Scientist: The target is ribosome-binding factor A from the Parcubacteria group: MATEKKKLRLAEEIAREAARFLEMESNRNSLITVTGVTLSEKNSRATILLSVLPESEEEKAVAFANRRAGGFRKFLGQAARMRRLPKITFIIDRGEKNRQRIEELSHTQ

The starting nanobody, numbered sequentially along its chain, is: DVQLQESGGGLVQAGGSLRLSCAASGSISSFINVGWWRQAPGKEREFVARILLGGRIELADSVKGRFTISIDSAENTLALQMNRLKPEDTAVYYCFARSVLPYWGQGTQVTVSS

A model of the two together, with the target as the first chain:
């Protein structure tokens, strides 16, 4: 549907801008990758999914990202020219971890 | 799609040197972050060295003064010169490049014997 396609495009833009923002802000001890964005029904909240390498750095990386959520909202508002900026929350992508584990177990060719 | 291929790994005595090379299918100097990570048996993959867009170089504390990272624009390769190697440097070394999504090589084994 048209509304779903617009929401998908917005989520993709937020993901792209989050990836750029986090690359400029993060330290060298961890690699933070944006793997997805989920928008609430009215686009009032955006949940940004993260994959972190190494796994032991996950908690530090998520805490760092959430401490920078306000800065990211400002960055996003300048880059995307949105009328209303969603509240930003970063969490670990647990689905991505499960997919990677399944790939490891079945990637024996 | 970016393909990365490492070379130059092998067995070396402690105190010796190796030079790793990473060939890229796309322009390596155009990425935001290019570098090397390594993974020893039973350990998590860890950062070794990177070159950021604009040329800033960062090295892990454990390799400062011993390793040098560089881009050869003519060959479109990323290099890691490893000097004064220690047994603790034994690992699979992965070439890495990213703008939005990360790309990894398949890895090259470096083994440092005492």
């Amino acid at each position: 549907m048209a509304t779903e396609k617009k929401k998908l495009r917005l989520a993709e833009e937020i993901a792209r801008e989050a990836a750029r923002f986090l690359e400029m802000e993060s330290n060298r001890n961890s690699l933070i990758t944006v793997t997805g964005v989920t928008l609430s029904e009215k686009n009032s909240r955006a949940t940004i999914l993260l994959s972190v390498l190494p796994e032991s750095e996950e908690e530090k990386a998520v805490a760092f990202a959430n401490r920078r959520a306000g800065g990211f909202r400002k960055f996003l508002g300048q880059a995307a020219r949105m009328r209303r900026l969603p509240k930003i929350t970063f969490i670990i992508d647990r689905g991505e971890k499960n997919r990677q584990r399944i790939e490891e177990l079945s990637h024996t060719q | 799609d970016v393909q990365l291929q490492e070379s130059g790994g092998g067995l070396v005595q402690a105190g010796g040197s190796l030079r790793l090379s990473c060939a890229a299918s796309g322009s390596i100097s155009s990425f935001i972050n290019v570098g090397w990570w390594r993974q020893a048996p039973g350990k998590e993959r860890e950062f070794v060295a990177r070159i950021l867009l604009g040329g800033r170089i960062e090295l892990a504390d454990s390799v400062k003064g011993r390793f040098t990272i560089s881009i050869d624009s003519a060959e479109n390769t990323l290099a890691l010169q490893m000097n004064r190697l220690k047994p603790e440097d034994t690992a699979v070394y992965y070439c890495f490049a990213r703008s939005v999504l990360p790309y990894w090589g398949q890895g090259t084994q470096v083994t440092v014997s005492s």

Colleague: All structures and outcomes here come from prediction rather than measurement.

Scientist: What happens to binding if we go with E58I in the binder's CDR2?

Colleague: It is predicted to weaken. Binder E58 only grazes R28 in a target loop, and with isoleucine the nanobody cannot be placed reliably on the target. Losing a negative charge near that arginine may matter, though so faint a contact is thin evidence.

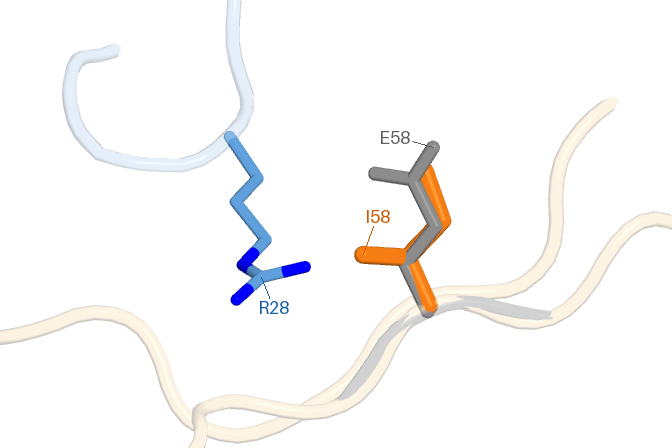
Binder E58I near target R28, overlaid on the parent pose, with the old side chain gray, the new one orange and the target blue. These views use one predicted model apiece and draw its polar contacts as dashes; the description keeps to bonds found in a majority of the models.

Scientist: Is the R98G variant, changed in CDR3, a stronger binder than the parent sequence or a weaker one?

Colleague: A weaker one, by prediction. Binder R98 forms a salt bridge with E23 on a target helix, rests against target L31 and hydrogen-bonds to the backbone of target I32, both on a strand. Glycine has no side chain to link these features, which probably explains why no dependable pose emerges.

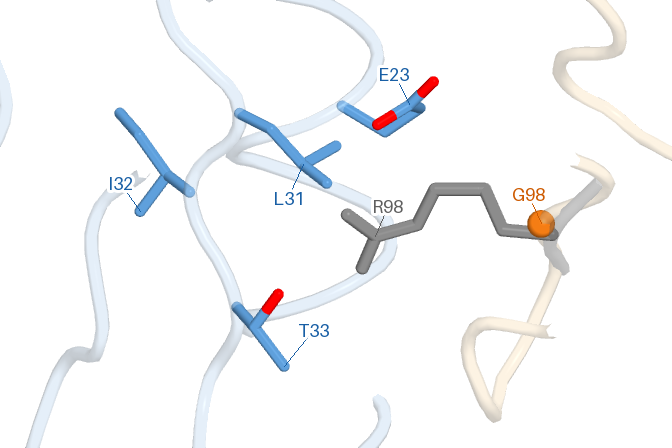
Binder R98G on the parent pose, with target E23, L31, I32 and T33.

Scientist: Should L59Q go into affinity maturation?

Colleague: No; it is predicted to undermine binding. Binder L59, in CDR2, only brushes target R28, and the glutamine variant has no trustworthy placement. Leucine's hydrophobic side chain might support the nanobody's own structure, but its target contacts don't explain the loss.

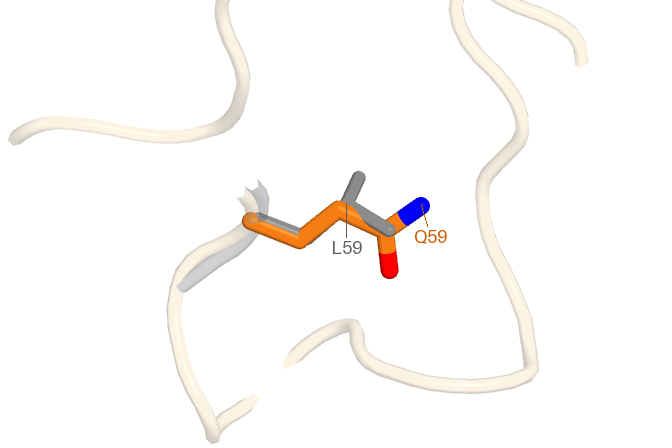
Binder L59Q on the parent pose, with no target residue near enough to draw.

Scientist: How does binding respond to R98H?

Colleague: Predicted binding gets weaker, so arginine stays. The variant's position on the target is uncertain. Histidine is shorter and mostly uncharged at neutral pH, so it is probably a poor substitute in the salt bridge to target E23 and may not reach the backbone of target I32.

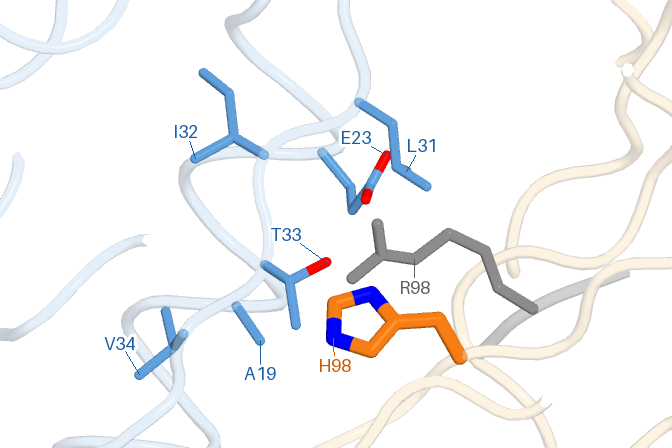
Binder R98H with target A19, E23, L31, I32, T33 and V34.

Scientist: Which better describes N33Q, in CDR1: stronger than the parent sequence, or weaker?

Colleague: Neither; it is expected to bind equivalently. Binder N33 hydrogen-bonds to target E23, and glutamine does too, suggesting room for a longer neutral amide. Elsewhere, binder F96 loses its contact with target L31. With no net gain, we keep asparagine.

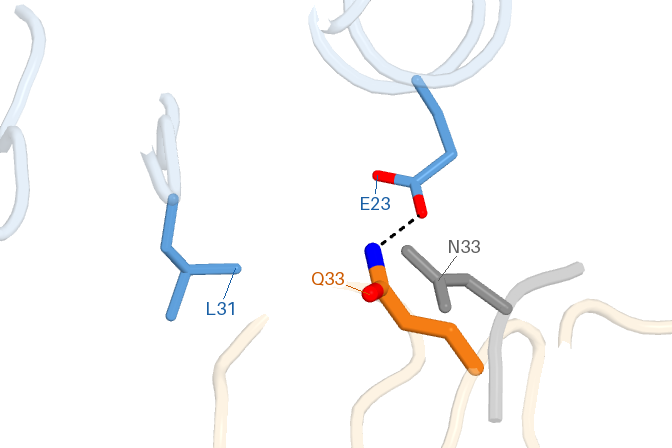
Binder N33Q with target E23 and L31.

Scientist: Should we take L101G forward?

Colleague: No; it seems to harm modelled binding. Binder L101, in CDR3, has no consistent contact with the target, yet the glycine variant lacks a reliable pose. Contacts don't account for that. One possibility is that glycine loosens the loop that presents binder R98.

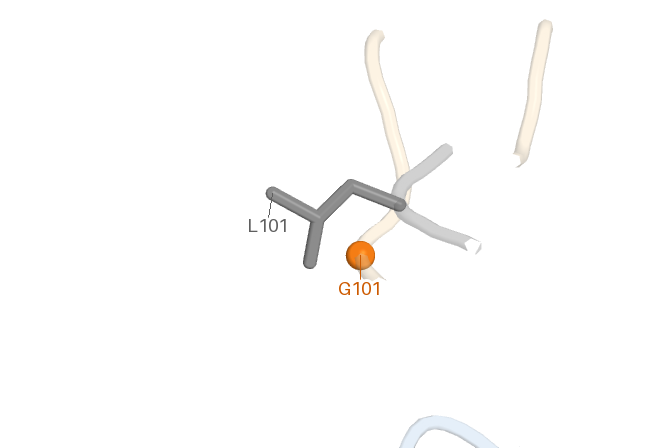
Binder L101G, with no target residue near enough to draw.

Scientist: What happens if we go with R98K?

Colleague: Predicted binding improves greatly, and this becomes the parent sequence. Lysine preserves the salt bridge to target E23, the contact with target L31 and the hydrogen bond to the backbone of target I32. It also packs against target E23 and T33. Elsewhere, binder I32 gains contacts with target R20 and M24, and binder W37 with target P54. Lysine carries the same charge as arginine on a smaller head, which may let the surrounding surfaces settle closer together.

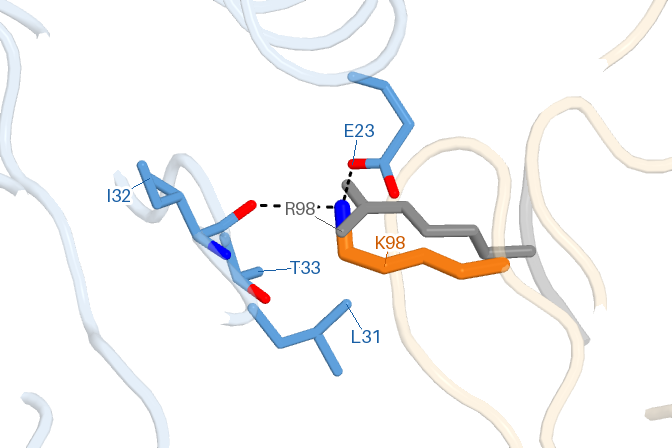
Binder R98K with target E23, L31, I32 and T33.

Scientist: Does K98Q make a stronger or a weaker binder than that new parent sequence?

Colleague: A far weaker one, according to the prediction, with no convincing bound arrangement. Glutamine can donate hydrogen bonds, but cannot replace lysine's salt bridge to target E23. Polarity alone appears insufficient here.

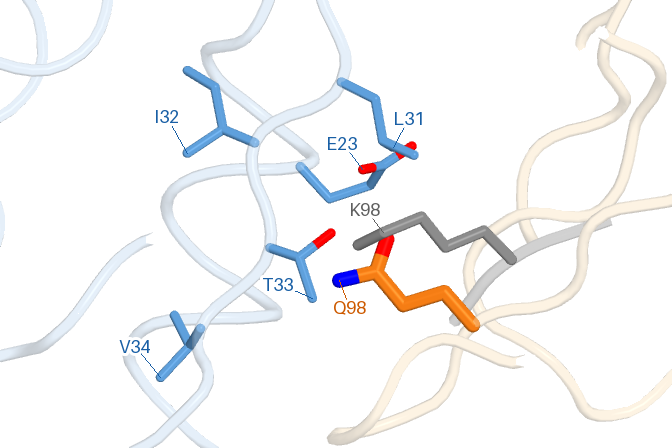
Binder K98Q with target E23, L31, I32, T33 and V34.

Scientist: Does N33D belong in the maturing sequence?

Colleague: No; it is expected to undermine binding severely, and its pose is unresolved. Binder N33 touches target E23 and hydrogen-bonds to it. Aspartate is nearly the same size, but lacks the amide donor shared by asparagine and glutamine. It would also put a negative charge beside the target's glutamate, probably turning attraction into repulsion.

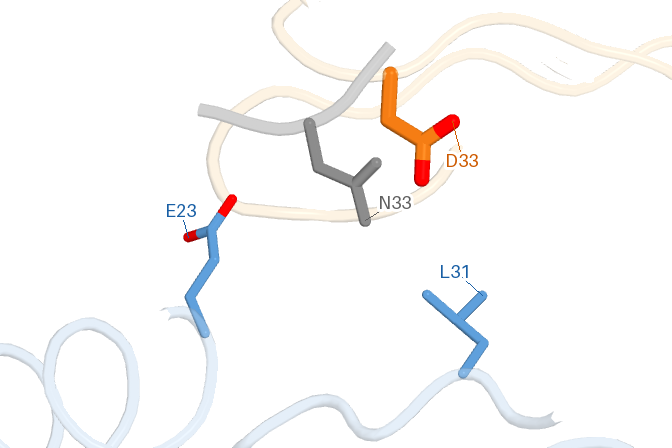
Binder N33D with target E23 and L31.

Scientist: What does L101P do to binding?

Colleague: Computed binding gets much weaker. In this parent sequence, binder L101 just skims target T33, too little to explain the drop, and the proline variant cannot be placed with confidence. Proline restricts the backbone while glycine frees it, so both results could reflect a need to preserve the shape of CDR3.

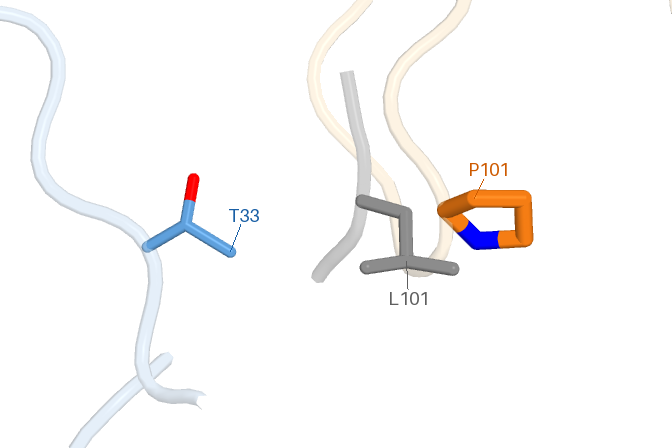
Binder L101P on the parent pose, with target T33.

Scientist: Is K98Y stronger than the parent sequence, or weaker?

Colleague: Much weaker in the prediction, and without a settled pose. Binder K98 fits between target E23 and the strand carrying target L31 and T33. Tyrosine removes the positive charge, and its broad, rigid ring may fit poorly where a flexible chain lies.

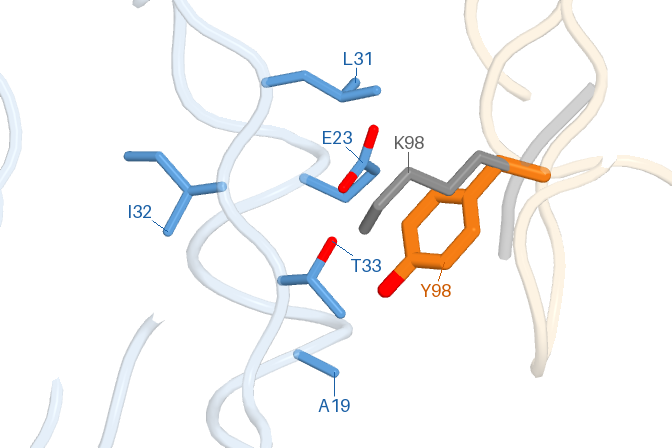
Binder K98Y on the parent pose, with target A19, E23, L31, I32 and T33.

Scientist: Should F96L be carried forward?

Colleague: Yes; it is predicted to boost binding, and it joins K98 in the parent sequence. At the base of CDR3, both phenylalanine and leucine lie against target L31. The smaller, branched side chain may fit that hydrophobic spot more comfortably. The contacts alone don't show why it helps, and binder W37 even loses its contact with target P54.

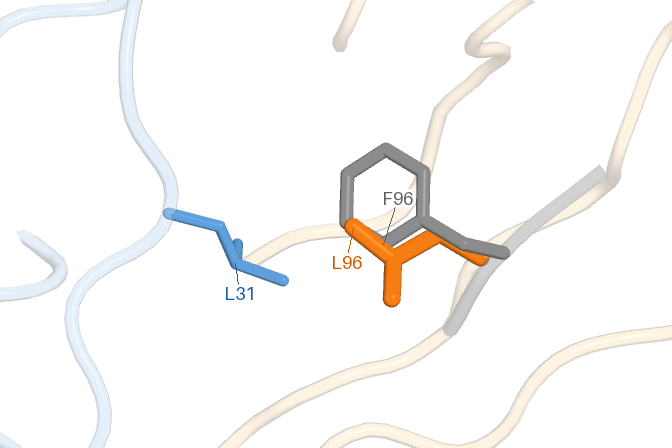
Binder F96L with target L31.

Scientist: What happens to binding with K98L?

Colleague: It falls sharply in the prediction, leaving no reliable pose. Leucine might mimic the hydrocarbon stretch of lysine beside target L31, but offers neither a charge for target E23 nor a donor for the backbone of target I32. Packing alone seems not to be enough.

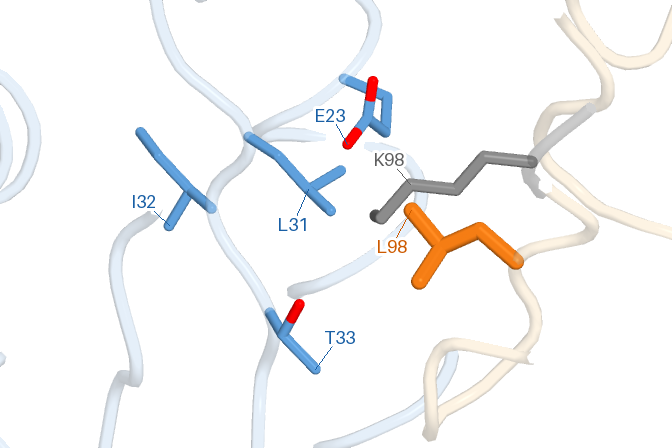
Binder K98L with target E23, L31, I32 and T33.

Scientist: With I32R in the binder's CDR1, do we get stronger binding or weaker?

Colleague: Weaker, as modelled. Binder I32 lies across R20, E23 and M24 on the target helix. Arginine keeps only the contact with target R20, bringing two positive charges together. Repulsion and lost packing probably outweigh a new contact between binder E58 and target R28.

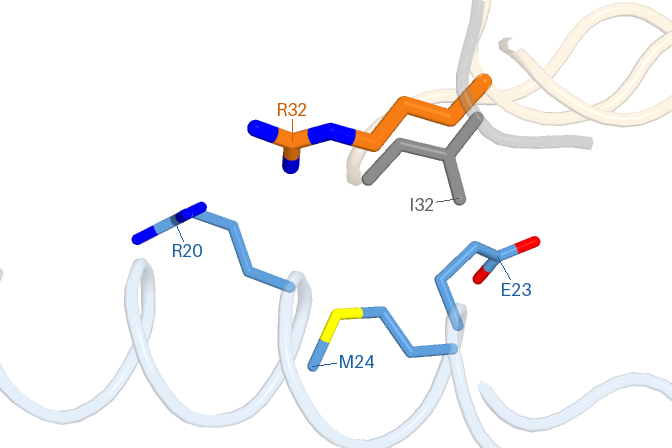
Binder I32R with target R20, E23 and M24.

Scientist: Is L59M worth including in this round?

Colleague: It's optional; predicted binding seems unaffected, and leucine stays. Methionine makes the same glancing contact with target R28. Since glutamine fares worse, the position may prefer a hydrophobic side chain for reasons within the nanobody itself.

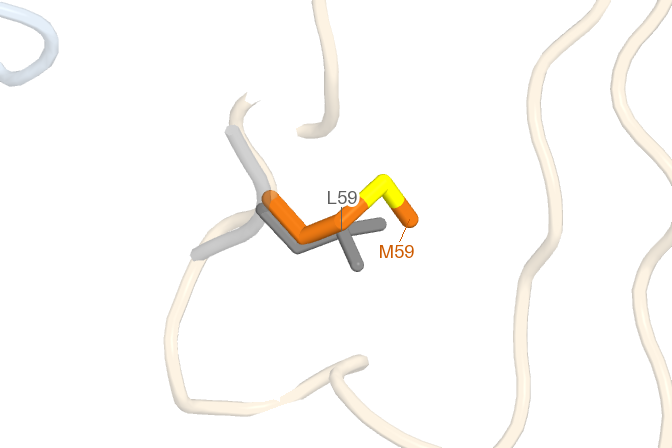
Binder L59M, with no target residue near enough to draw.

Scientist: And if we go with E58D?

Colleague: Computed binding is roughly unchanged, so we keep glutamate. Either acid just reaches target R28, although with aspartate, binder R56 loses a hydrogen bond to the backbone of target M24. Set beside the isoleucine result, this suggests that charge or polarity matters more here than length.

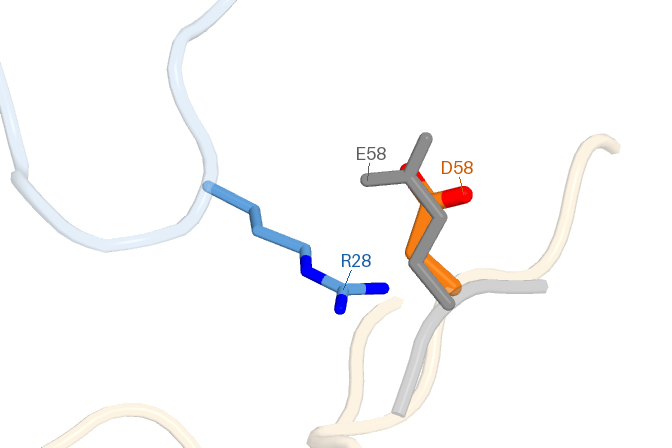
Binder E58D with target R28.

Scientist: Which describes L52I, stronger or weaker than the parent sequence?

Colleague: Neither; the two are predicted to bind about equally. Binder L52, in CDR2, is at the fringe of target E23 and M24, whereas isoleucine packs against that methionine. Binder R50 also gains a hydrogen bond to the backbone of target E25, and binder E58 a contact with target R28. These extra contacts bring no clear benefit, so leucine remains.

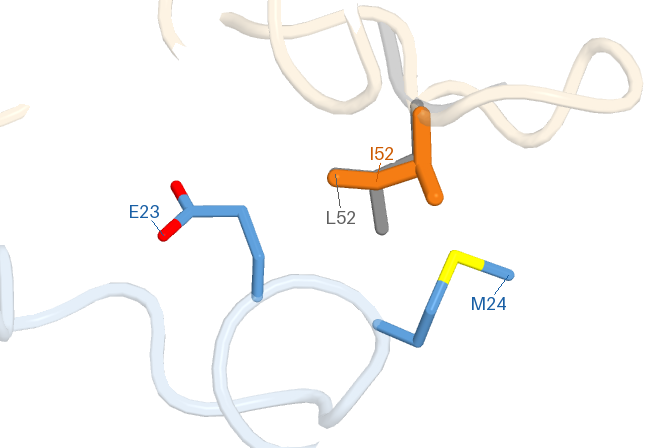
Binder L52I with target E23 and M24.

Scientist: Should K98E go into affinity maturation?

Colleague: No; it is predicted to damage binding badly, and no credible pose emerges. The change replaces the positive partner of target E23 with another negative charge, which would likely repel it. Glutamate also cannot donate lysine's hydrogen bond to the backbone of target I32.

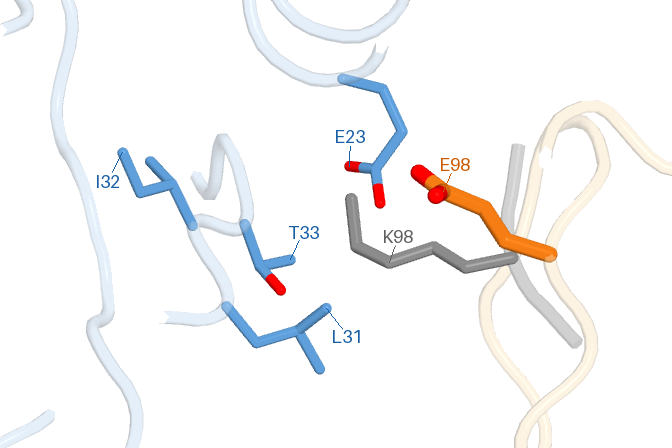
Binder K98E on the parent pose, with target E23, L31, I32 and T33.

Scientist: What happens to binding with P102R?

Colleague: It is expected to get far weaker. Binder P102, in CDR3, has only light contact with target L31 and T33, and the arginine variant's placement is uncertain. Those contacts explain little. Proline may hold the loop in shape, or a long, charged side chain may be hard to accommodate beside the target strand.

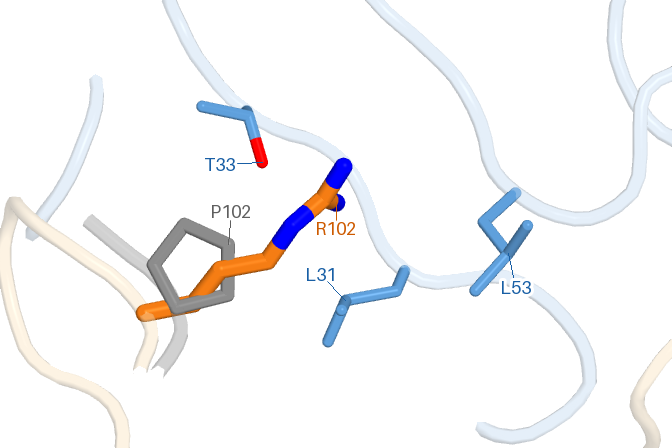
Binder P102R on the parent pose, with target L31, T33 and L53.

Scientist: Which design comes out best overall?

Colleague: The one carrying R98K and F96L, which has a confidently modelled interface and is predicted to bind far better than the start: DVQLQESGGGLVQAGGSLRLSCAASGSISSFINVGWWRQAPGKEREFVARILLGGRIELADSVKGRFTISIDSAENTLALQMNRLKPEDTAVYYCLAKSVLPYWGQGTQVTVSS

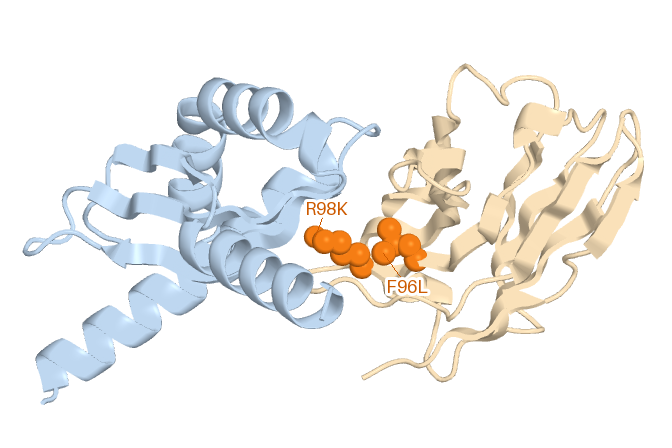
The final complex, with the target pale blue, the binder pale orange and the changed binder side chains L96 and K98 as orange spheres.

Scientist: So what does this target want from a binder?

Colleague: Above all, the predictions favor a slender, positive side chain at binder position 98, pairing with target E23 while hydrogen-bonding to the backbone of target I32. Lysine does this best of the residues tried. They also favor a neutral amide at binder position 33 for that same glutamate, and hydrophobic isoleucine at binder position 32 against the target helix. Against target L31, leucine is preferred to phenylalanine at binder position 96.

The modelled interface extends into the framework. Binder W37 and W104 also cover target L31, and binder E44 meets target P54 and S56. Target R28 lies against binder F47 and R50 and forms a salt bridge with binder D61. No round varies these positions, so their preferences remain open.

The predictions argue against losing the positive charge at binder position 98, placing an acid beside target E23, or placing arginine against target R20. They also favor care at the binder's lightly touching positions: an acid at 58, a hydrophobic residue at 59, and L101 and P102 left in place.